A minibinder against a bacterial NRDE family protein

Our site featured an aromatic ring, a strand phenylalanine of the target, against which several binder side chains rested. The target was a bacterial NRDE family protein, and the binder was a 68-residue design with two helices. Every structure and outcome here was computed, with no assay behind it.

Target sequence: MCLINLQFRNHPRYKLIIAANRDEFYSRPAAPAQFWNDEPSILAGRDLTQMGTWLGVTKQGRIAALTNFRDPTNLEAGSLSRGAVVKDFLASTSSPEDYLQSINPEQYAGFNLIVGDAEKLVYYNNIQNEFYTIPPGTHGLSNHFLNTPWPKVTRGKENLASYMAQTEEADLEELFGILSNADHAQDSHLPNTGVGLDLERMLSPIFIKTPDYGTRSATIVLISHDNILTFAERNFEKGLFKEDIVYDFKIK

Starting binder: RRRRRGRGRNGDDDDDLDELIDIAIELLKESKAAVDYFTENGYSDEIINAAKKVYYYFVLLLFYSDRR

Modelled complex:
């Protein structure tokens, strides 16, 4: 996962709005969003290489999402699948804090994690190895820390906040529209993570399309104050629209 | 079989993946060195850009994708 925009407990109709893009190698196989056969309460797309996920929900209203942390100086990072961290929270009944305290940060390459439900979301990263409760408002997360003002983060947050401020009932097409922006950032605004200007520019859009790597899916999660959860996934094949998958259910 | 870790449920698979990650790290270093060498010695843009594509692939693989 490379971008999460969220609005948490700051809207008259919705407890939570998530708009997120998963960027990945086109060759890495994934299953489209569905309730999982081996974990029937989990609704998520699935990485078929490691059998985990990047963003999922449960019938009980648990939520977990992860982004990779861009740290090319850390060659000795652990090798365990970060998508298993997402799945294991969703499959458990642990509190966010108890779950996060159980993580051994050295077993994984750098990541950010958001876990909880529509009443409380907790942010964690394994770089600082700290967590805190996400306050109400609009937040953005890419491949640094929460709310680091990378161009795509600032743009995504601003577009989400502006759209929802003028909207009582969200339109999935408008939310997917925010996630479809392929404009590159100005070079003077690019982050410097040590990978070089060309790659920083190539990875700067909200929607990424490169020869081998890019946006594979966009996901919208809506939770109304009536506890109706909408989970919508738009899948792309090498940057071209493939399908929409939509689930609606009442949180139990 | 290997230098580390007790056995997980399938410890040989974990050791094999660790070897592949180590190979990818070595290829990252070698491709970076190739980009620098070709640039410093005035090779064609075609050759330099080919080396850059290899380097960028391993950067993405190791830091922007799931390593396993």
């Amino acid at each position: 996962m490379c971008l999460i925009n969220l609005q948490f407990r700051n809207h008259p109709r919705y407890k939570l709005i998530i708009a997120a893009n998963r960027d990945e190698f086109y060759s890495r196989p994934a299953a489209p969003a569905q309730f999982w056969n081996d974990e029937p309460s989990i609704l998520a797309g699935r990485d078929l290489t490691q059998m985990g996920t990047w963003l999922g929900v449960t019938k009980q209203g648990r939520i977990a999402a992860l982004t990779n942390f861009r740290d090319p100086t850390n060659l000795e990072a652990g090798s365990l699948s970060r998508g298993a961290v997402v799945k294991d929270f969703l499959a458990s009944t642990s509190s966010p804090e108890d779950y996060l305290q159980s993580i051994n940060p050295e077993q994984y390459a750098g990541f950010n994690l958001i876990v909880g439900d529509a009443e409380k979301l907790v942010y964690y990263n394994n770089i600082q190895n700290e967590f805190y409760t996400i306050p109400p408002g609009t937040h953005g997360l890419s491949n640094h820390f929460l709310n680091t003002p990378w161009p795509k983060v600032t743009r995504g947050k601003e577009n989400l906040a502006s759209y929802m401020a003028q909207t009582e009932e969200a339109d999935l097409e408008e939310l997917f529209g925010i996630l479809s922006n392929a404009d590159h950032a100005q070079d003077s605004h690019l982050p410097n993570t040590g990978v070089g200007l060309d790659l920083e520019r190539m990875l700067s859009p909200i929607f990424i399309k490169t020869p081998d790597y890019g946006t594979r899916s966009a996901t919208i999660v809506l939770i109304s104050h009536d506890n109706i959860l909408t989970f919508a996934e738009r899948n792309f094949e090498k940057g071209l629209f493939k399908e929409d998958i939509v689930y609606d259910f009442k949180i139990k | 079989r290997r230098r580390r870790r007790g056995r997980g449920r399938n410890g040989d698979d974990d050791d094999d993946l660790d070897e592949l990650i180590d190979i990818a790290i070595e290829l990252l270093k070698e491709s970076k060195a190739a980009v620098d060498y070709f640039t410093e010695n005035g090779y064609s843009d075609e050759i330099i850009n080919a080396a850059k594509k290899v380097y960028y692939y391993f950067v993405l693989l190791l830091f922007y994708s799931d390593r396993r």

That ring was Phe25. The binder's second helix lay across it and reached the target's Val195, Asp198, Leu199, Leu203 and Tyr213. The first helix met the target loop around Leu75, while the C-terminal tail made hydrogen bonds among polar target residues such as Glu24, Arg28 and Arg82. Each mutant was built on the best design so far, the baseline, and compared with it.

1. R4K+L60H changed the binder's Arg4, which had no lasting target contact, and Leu60, which sat against the target's Phe25, Leu199, Leu203 and Tyr213. Following these mutations, the complex showed greatly impaired predicted binding, and the baseline stayed. No reliable pose emerged. A polar imidazole probably suited this greasy patch poorly, though the histidine was not tested alone.

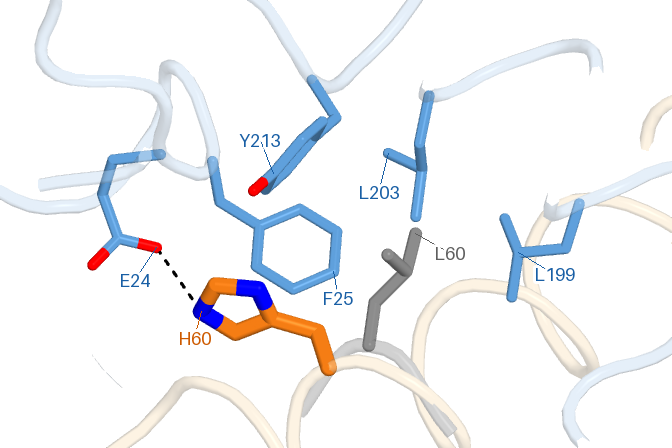
L60H beside the target's Glu24, Phe25, Leu199, Leu203 and Tyr213, with the old side chain gray, the new one orange and target residues blue. Dashes in these pictures mark polar contacts in a single prediction; the description keeps to bonds found in a majority of the models.

2. I25F+L60V replaced the binder's Ile25, which touched the target's Leu75, and again Leu60 in the patch around the target's Phe25. Against the baseline, the predicted result was worse, and we dropped the pair. The binder could not be placed with confidence. Valine may have been too short to fill the patch, or phenylalanine too bulky beside Leu75.

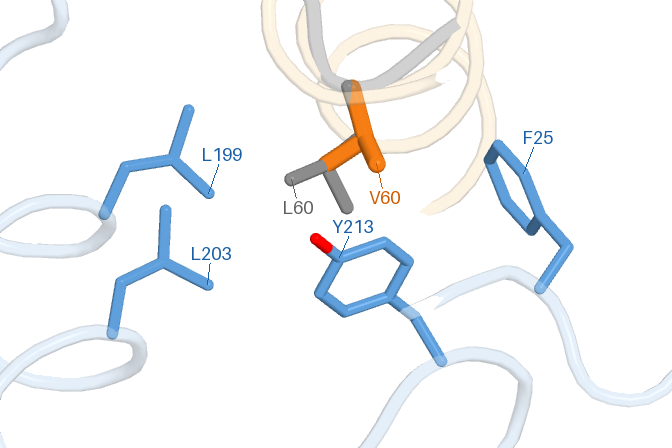
L60V with the target's Phe25, Leu199, Leu203 and Tyr213.

3. K52H+S65D altered the binder's Lys52, salt-bridged to the target's Asp198, and Ser65, which touched Phe25 and hydrogen-bonded to Glu24 and, through its backbone, Arg82. The pair weakened predicted binding and was discarded. Its pose was uncertain, but the charges suggested two problems: a mostly neutral histidine would give up the salt bridge, and aspartate would face the acidic Glu24.

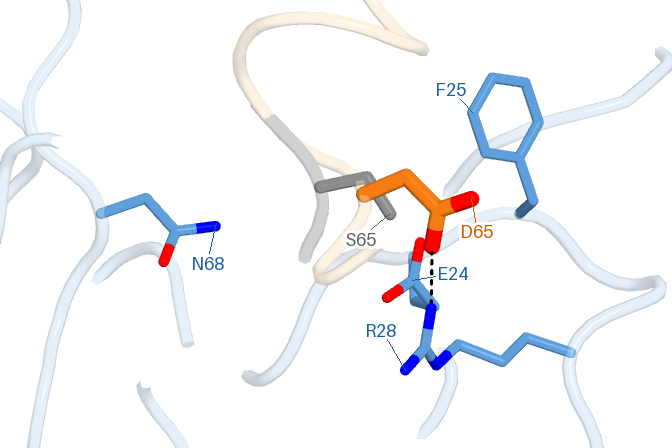
S65D with the target's Glu24, Phe25, Arg28 and Asn68.

4. F63Q+D66N changed the binder's Phe63, which lay on the target's Asp71, Pro72 and Leu75, and Asp66, which paired with the target's Arg28 and bonded to Ser81. The resulting complex showed impaired binding in the prediction, so the baseline held. There was no dependable structure to inspect. Losing either a nonpolar cover for the loop or the charge facing Arg28 could have been responsible.

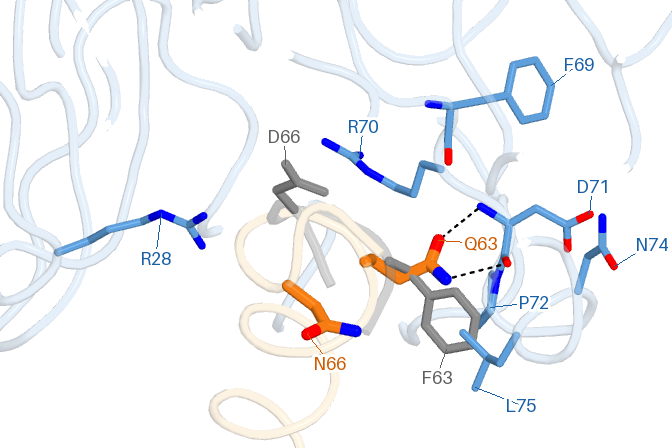
F63Q+D66N with the target's Arg28 and its loop residues Phe69, Arg70, Asp71, Pro72, Asn74 and Leu75.

5. Y64W+R68N took two residues in the binder's tail. Tyr64 touched the target's Arg70, Leu203 and Tyr213 and made backbone hydrogen bonds to Asn68 and Tyr213; the binder's Arg68 contacted the target's Gln50, Ser79 and Leu80. This mutant was computed to be worse than the baseline and was set aside. Its placement was unresolved. Tryptophan may have crowded the site, and asparagine lacked arginine's reach and charge.

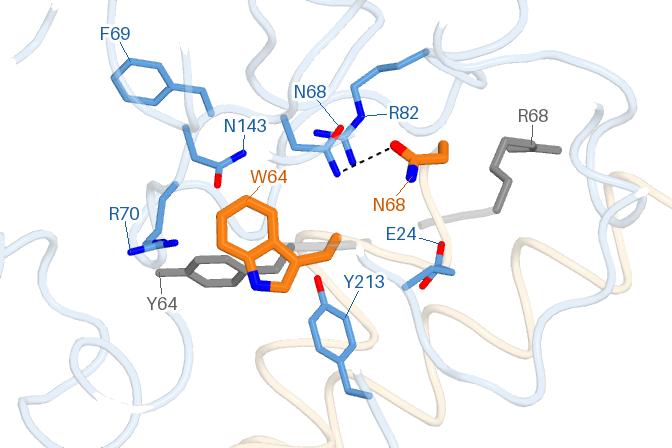
Y64W+R68N with the target's Glu24, Asn68, Phe69, Arg70, Arg82, Asn143 and Tyr213.

6. Y57F+F63M changed the binder's Tyr57, resting on the target's Phe25, and Phe63, resting on Asp71, Pro72 and Leu75. The pair had essentially no effect on predicted binding and was not kept. Phe57 still met Phe25, while Met63 retained Pro72 and Leu75 but not Asp71. Nonpolar contact seemed to be enough at both positions, without the hydroxyl at one or the ring at the other.

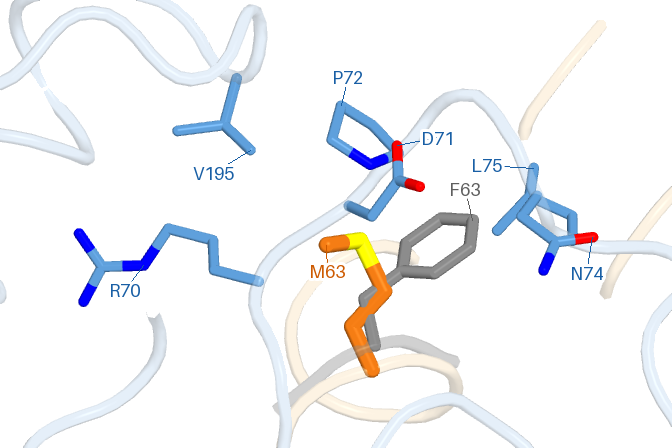
F63M with the target's Arg70, Asp71, Pro72, Asn74, Leu75 and Val195.

7. V59S+R67K replaced the binder's Val59, which nestled against the target's Val195 and Leu199, and Arg67, which hydrogen-bonded to the backbone of Ala77. With these mutations, modelled binding was severely impaired, and the baseline remained. No trustworthy pose came back. Serine offered little surface to two hydrophobic neighbors and favors helices only weakly, a plausible cause, although the lysine could have contributed.

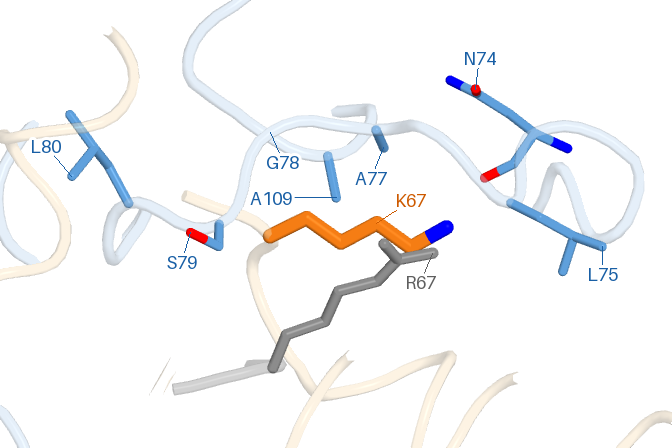
R67K laid onto the earlier design's pose, with the target's Asn74, Leu75, Ala77, Gly78, Ser79, Leu80 and Ala109.

8. V59Y+F63Y put tyrosines in place of the binder's Val59, next to the target's Val195 and Leu199, and Phe63, on the loop at Pro72. The prediction placed this mutant below the baseline, and we left it behind. Its docking was too uncertain to read. A large ring may not have fitted where valine sat, or the added hydroxyl at 63 may have disturbed the loop contact.

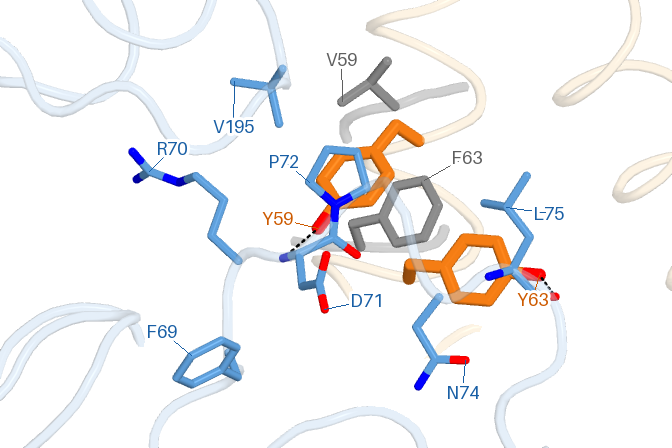
V59Y+F63Y with the target's Phe69, Arg70, Asp71, Pro72, Asn74, Leu75 and Val195.

9. L60I+Y64N changed the binder's Leu60, in the patch around the target's Phe25, and Tyr64, which lay against Arg70, Leu203 and Tyr213. The pair improved predicted binding and became the baseline. The pose shifted. Ile60 kept Phe25, Leu199 and Tyr213 but left Leu203; Asn64 touched Glu24 and bonded through its backbone to the target's Arg28. The binder's Phe63 gained a backbone bond to the target's Asn68, while Asp18 lost its bond to Ser79. Perhaps a smaller residue at 64 let the tail reseat while isoleucine kept the patch filled, but neither mutation was isolated.

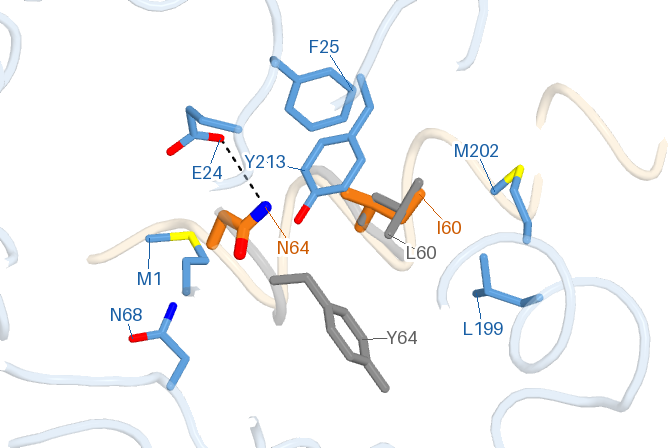
L60I+Y64N, with the old binder laid onto the new pose, among the target's Met1, Glu24, Phe25, Asn68, Leu199, Met202 and Tyr213.

10. L28M+Y57F exchanged the binder's Leu28, which touched the target's Leu75, and Tyr57, which touched Phe25. Following these mutations, computed binding was about the same, so the baseline stood. Both new side chains kept the same partners. Once again, the hydroxyl at 57 appeared dispensable.

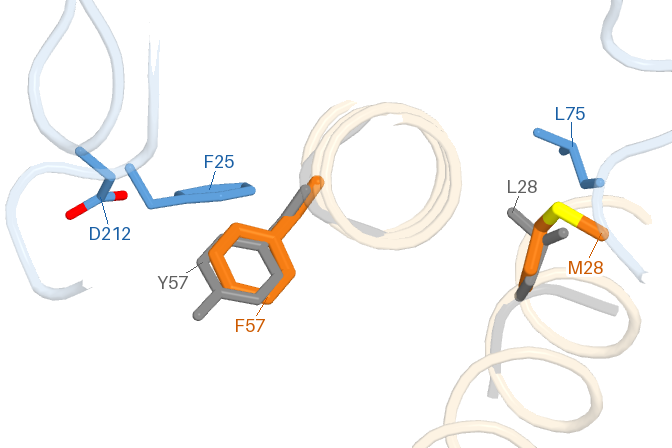
L28M+Y57F with the target's Phe25, Leu75 and Asp212.

11. K52M+Y56K changed two binder residues facing the target's Asp198: Lys52 formed the salt bridge, and Tyr56 hydrogen-bonded to it while lying against it and Leu199. Relative to the baseline, the prediction was far worse, and the pair was rejected. No credible pose was found. Moving the positive charge one helical turn along apparently could not replace the original salt bridge and aromatic packing.

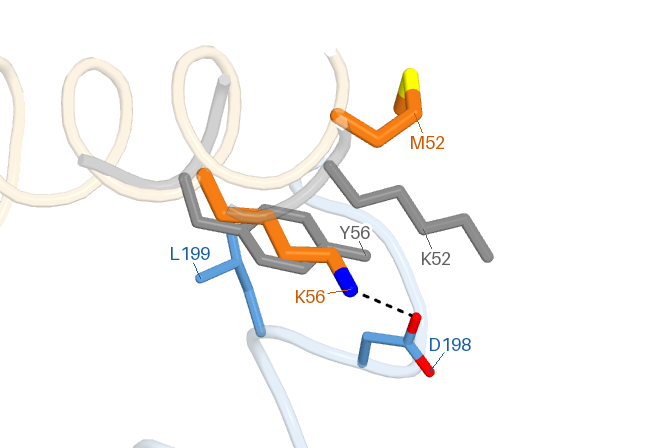
K52M+Y56K with the target's Asp198 and Leu199.

12. R3K+R67L replaced the binder's Arg3, which had no persistent contact, and Arg67, which by now touched the target's Ser79 and shared a backbone hydrogen bond with Gly78. The pair was predicted to strengthen binding and became the baseline. Lys3 stayed free, and Leu67 only grazed the target's Arg28 and Gln50. The pose moved again, bringing the binder's Asp18 and Ile21 onto Ser79 and Ile25 back onto Leu75, while Phe63 lost backbone bonds. Any benefit probably came from this reseating, since the new side chains' own contacts explained little.

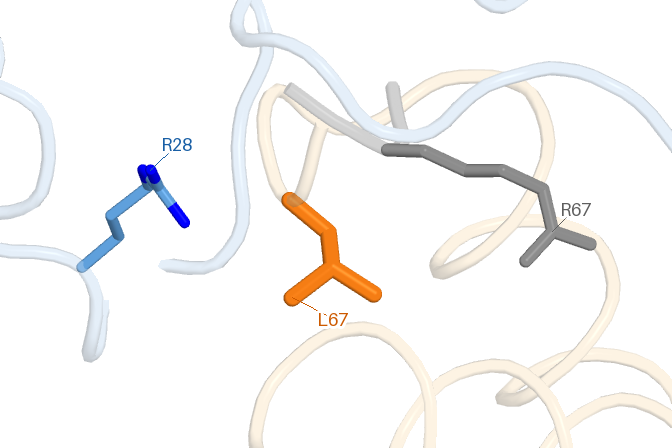
R67L, with the old binder laid onto the new pose, beside the target's Arg28.

13. L61Y+N64A changed the binder's Leu61, against the target's Phe25, and Asn64, whose backbone now bonded to the target's Asn68. The complex showed impaired predicted binding, and we kept the baseline. Both contacts survived; elsewhere, the binder's Ser65 gained a bond to Glu24 and Asp66 stopped resting on Arg28. These changes did not clearly explain the loss. Extra bulk at 61 and lost polarity at 64 were both candidates.

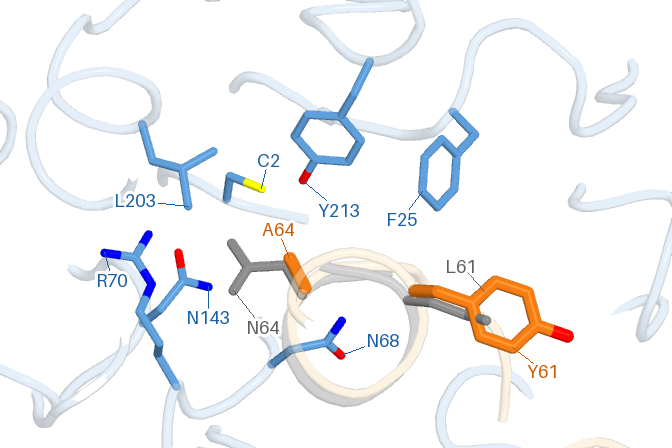
L61Y+N64A with the target's Cys2, Phe25, Asn68, Arg70, Asn143, Leu203 and Tyr213.

14. G6A+N64S altered the binder's Gly6, which made no regular contact, and Asn64, with its backbone bond to the target's Asn68. Mutant and baseline came out roughly equivalent in the prediction, and neither mutation went forward. Ala6 remained free and Ser64 kept the bond, suggesting that another small polar residue could serve at 64.

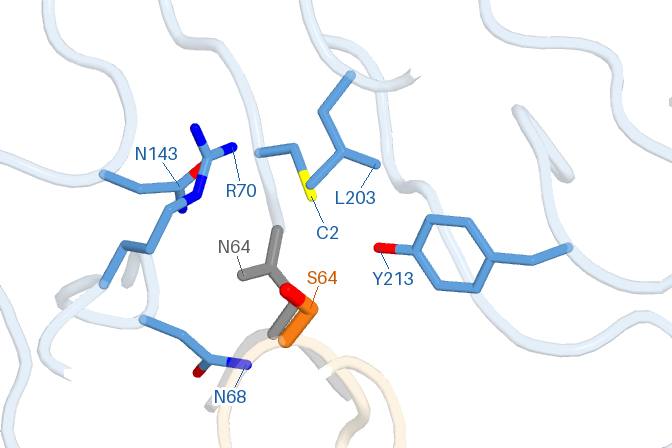
N64S with the target's Cys2, Asn68, Arg70, Asn143, Leu203 and Tyr213.

15. D66L+R68K went back to the binder's tail. Asp66 now formed a salt bridge with the target's Arg22 and hydrogen bonds with Glu24, Arg28 and Asn68, despite Glu24's like charge. The binder's Arg68 touched Ser79 and Ala109 and bonded to Ala77 and Arg82. The pair sharply weakened predicted binding and was dropped. The pose could not be trusted. Leucine had no way to supply the carboxylate's interactions, and lysine may have been a poor substitute for a guanidinium group.

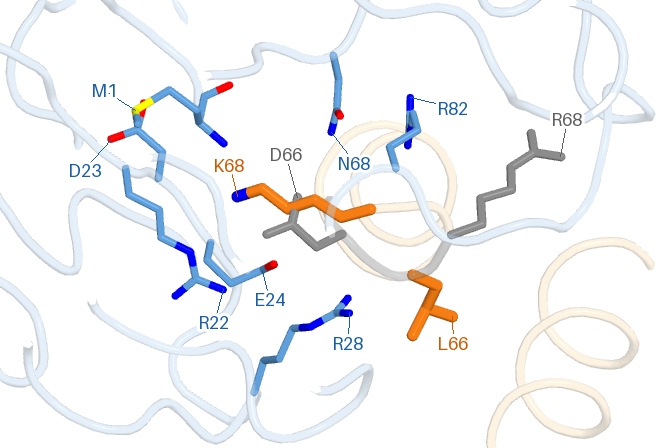
D66L+R68K with the target's Met1, Arg22, Asp23, Glu24, Arg28, Asn68 and Arg82.

16. L28Y+V59T changed the binder's Leu28, by now only brushing the target's Leu75, and Val59, against Val195 and Leu199. Following these mutations, the complex showed improved predicted binding and became the baseline. Tyr28 rested on Leu75, and Thr59 kept both of valine's partners. The binder's Tyr55 gained a hydrogen bond to the Val195 backbone, and Asn64 traded its bond to the target's Asn68 for bonds to Tyr213. The larger ring plausibly closed a gap while threonine preserved valine's branched shape, though their shares could not be separated.

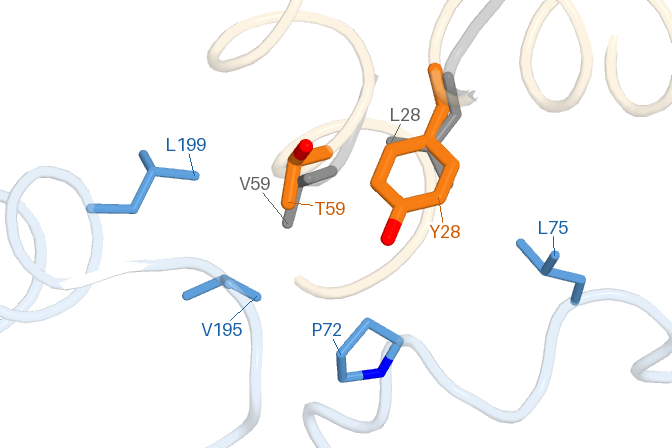
L28Y+V59T with the target's Pro72, Leu75, Val195 and Leu199.

17. R5Y+D18E replaced the binder's Arg5, which had no stable contact, and Asp18, hydrogen-bonded to the target's Ser79. The computed comparison was about even, so the baseline was retained. Tyr5 found no steady partner and Glu18 kept the bond. Either length of acidic side chain seemed able to reach the serine.

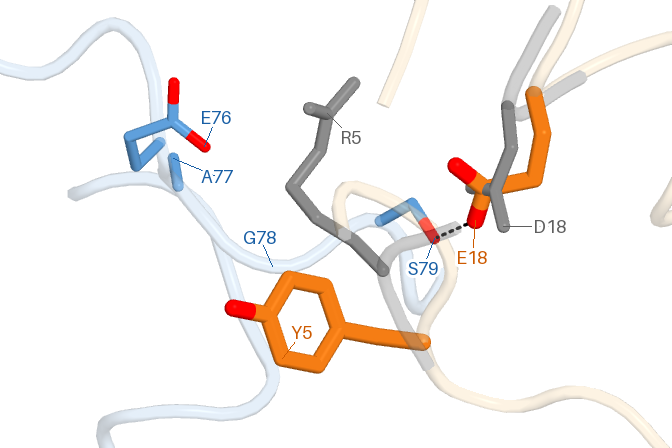
R5Y+D18E with the target's Glu76, Ala77, Gly78 and Ser79.

18. R5A+R68Y changed the binder's unengaged Arg5 and its Arg68, which touched the target's Ser79 and Ala109 and bonded to Arg82 and the Ala77 backbone. The pair weakened modelled binding and was not adopted. Tyr68 kept only Ala109. At the binder's other end, Ala5 met the target's Glu106 and Arg4 bonded to the Leu75 backbone. Those gains apparently failed to offset the tail's lost hydrogen bonds.

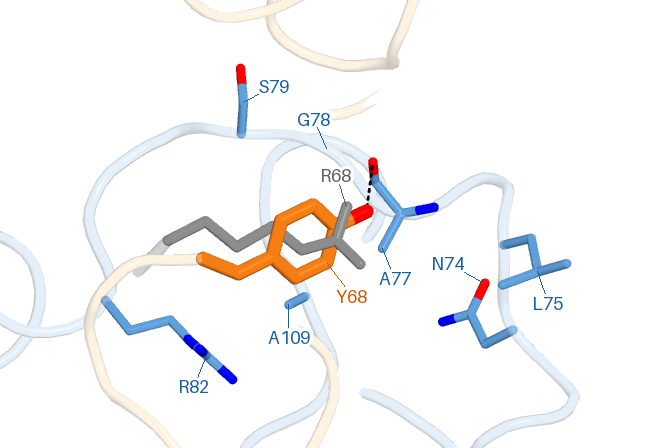
R68Y with the target's Asn74, Leu75, Ala77, Gly78, Ser79, Arg82 and Ala109.

The best design overall was mutant 16, which carried R3K+L28Y+V59T+L60I+Y64N+R67L. It was predicted to bind far better than the start, with a confidently modelled interface.

Final binder: RRKRRGRGRNGDDDDDLDELIDIAIELYKESKAAVDYFTENGYSDEIINAAKKVYYYFTILLFNSDLR

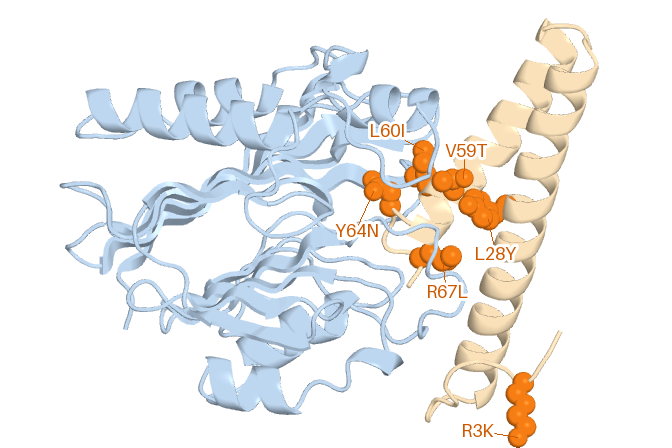
The whole final complex, with the target pale blue, the binder pale orange and side chains that differ from the start as orange spheres.

What did this target want? Because mutations came in pairs, the lessons for single positions remained inferences. The predictions favored nonpolar cover for the target's Phe25, Leu199 and Tyr213: tyrosine or phenylalanine at binder position 57, isoleucine at 60 and leucine at 61. They favored a compact branched residue, threonine or valine, at 59 beside Val195, and Lys52 with Tyr56 facing Asp198. The target's Leu75 loop was best covered by the binder's Ile25, Tyr28 and Phe63, with methionine tolerated at 63, and an acid at 18 reached Ser79.

In the binder's tail, the predictions favored a small polar residue at 64, serine at 65, aspartate at 66 near the target's arginines, and arginine at 68. Position 67 needed no charge, and the N-terminal positions sampled made little lasting contact. The choices to avoid, all seen in mutants predicted to bind worse, were histidine or valine at 60, serine or tyrosine at 59, glutamine or tyrosine at 63, tryptophan at 64, an acid at 65, and replacements for Lys52, Tyr56, Asp66 or Arg68.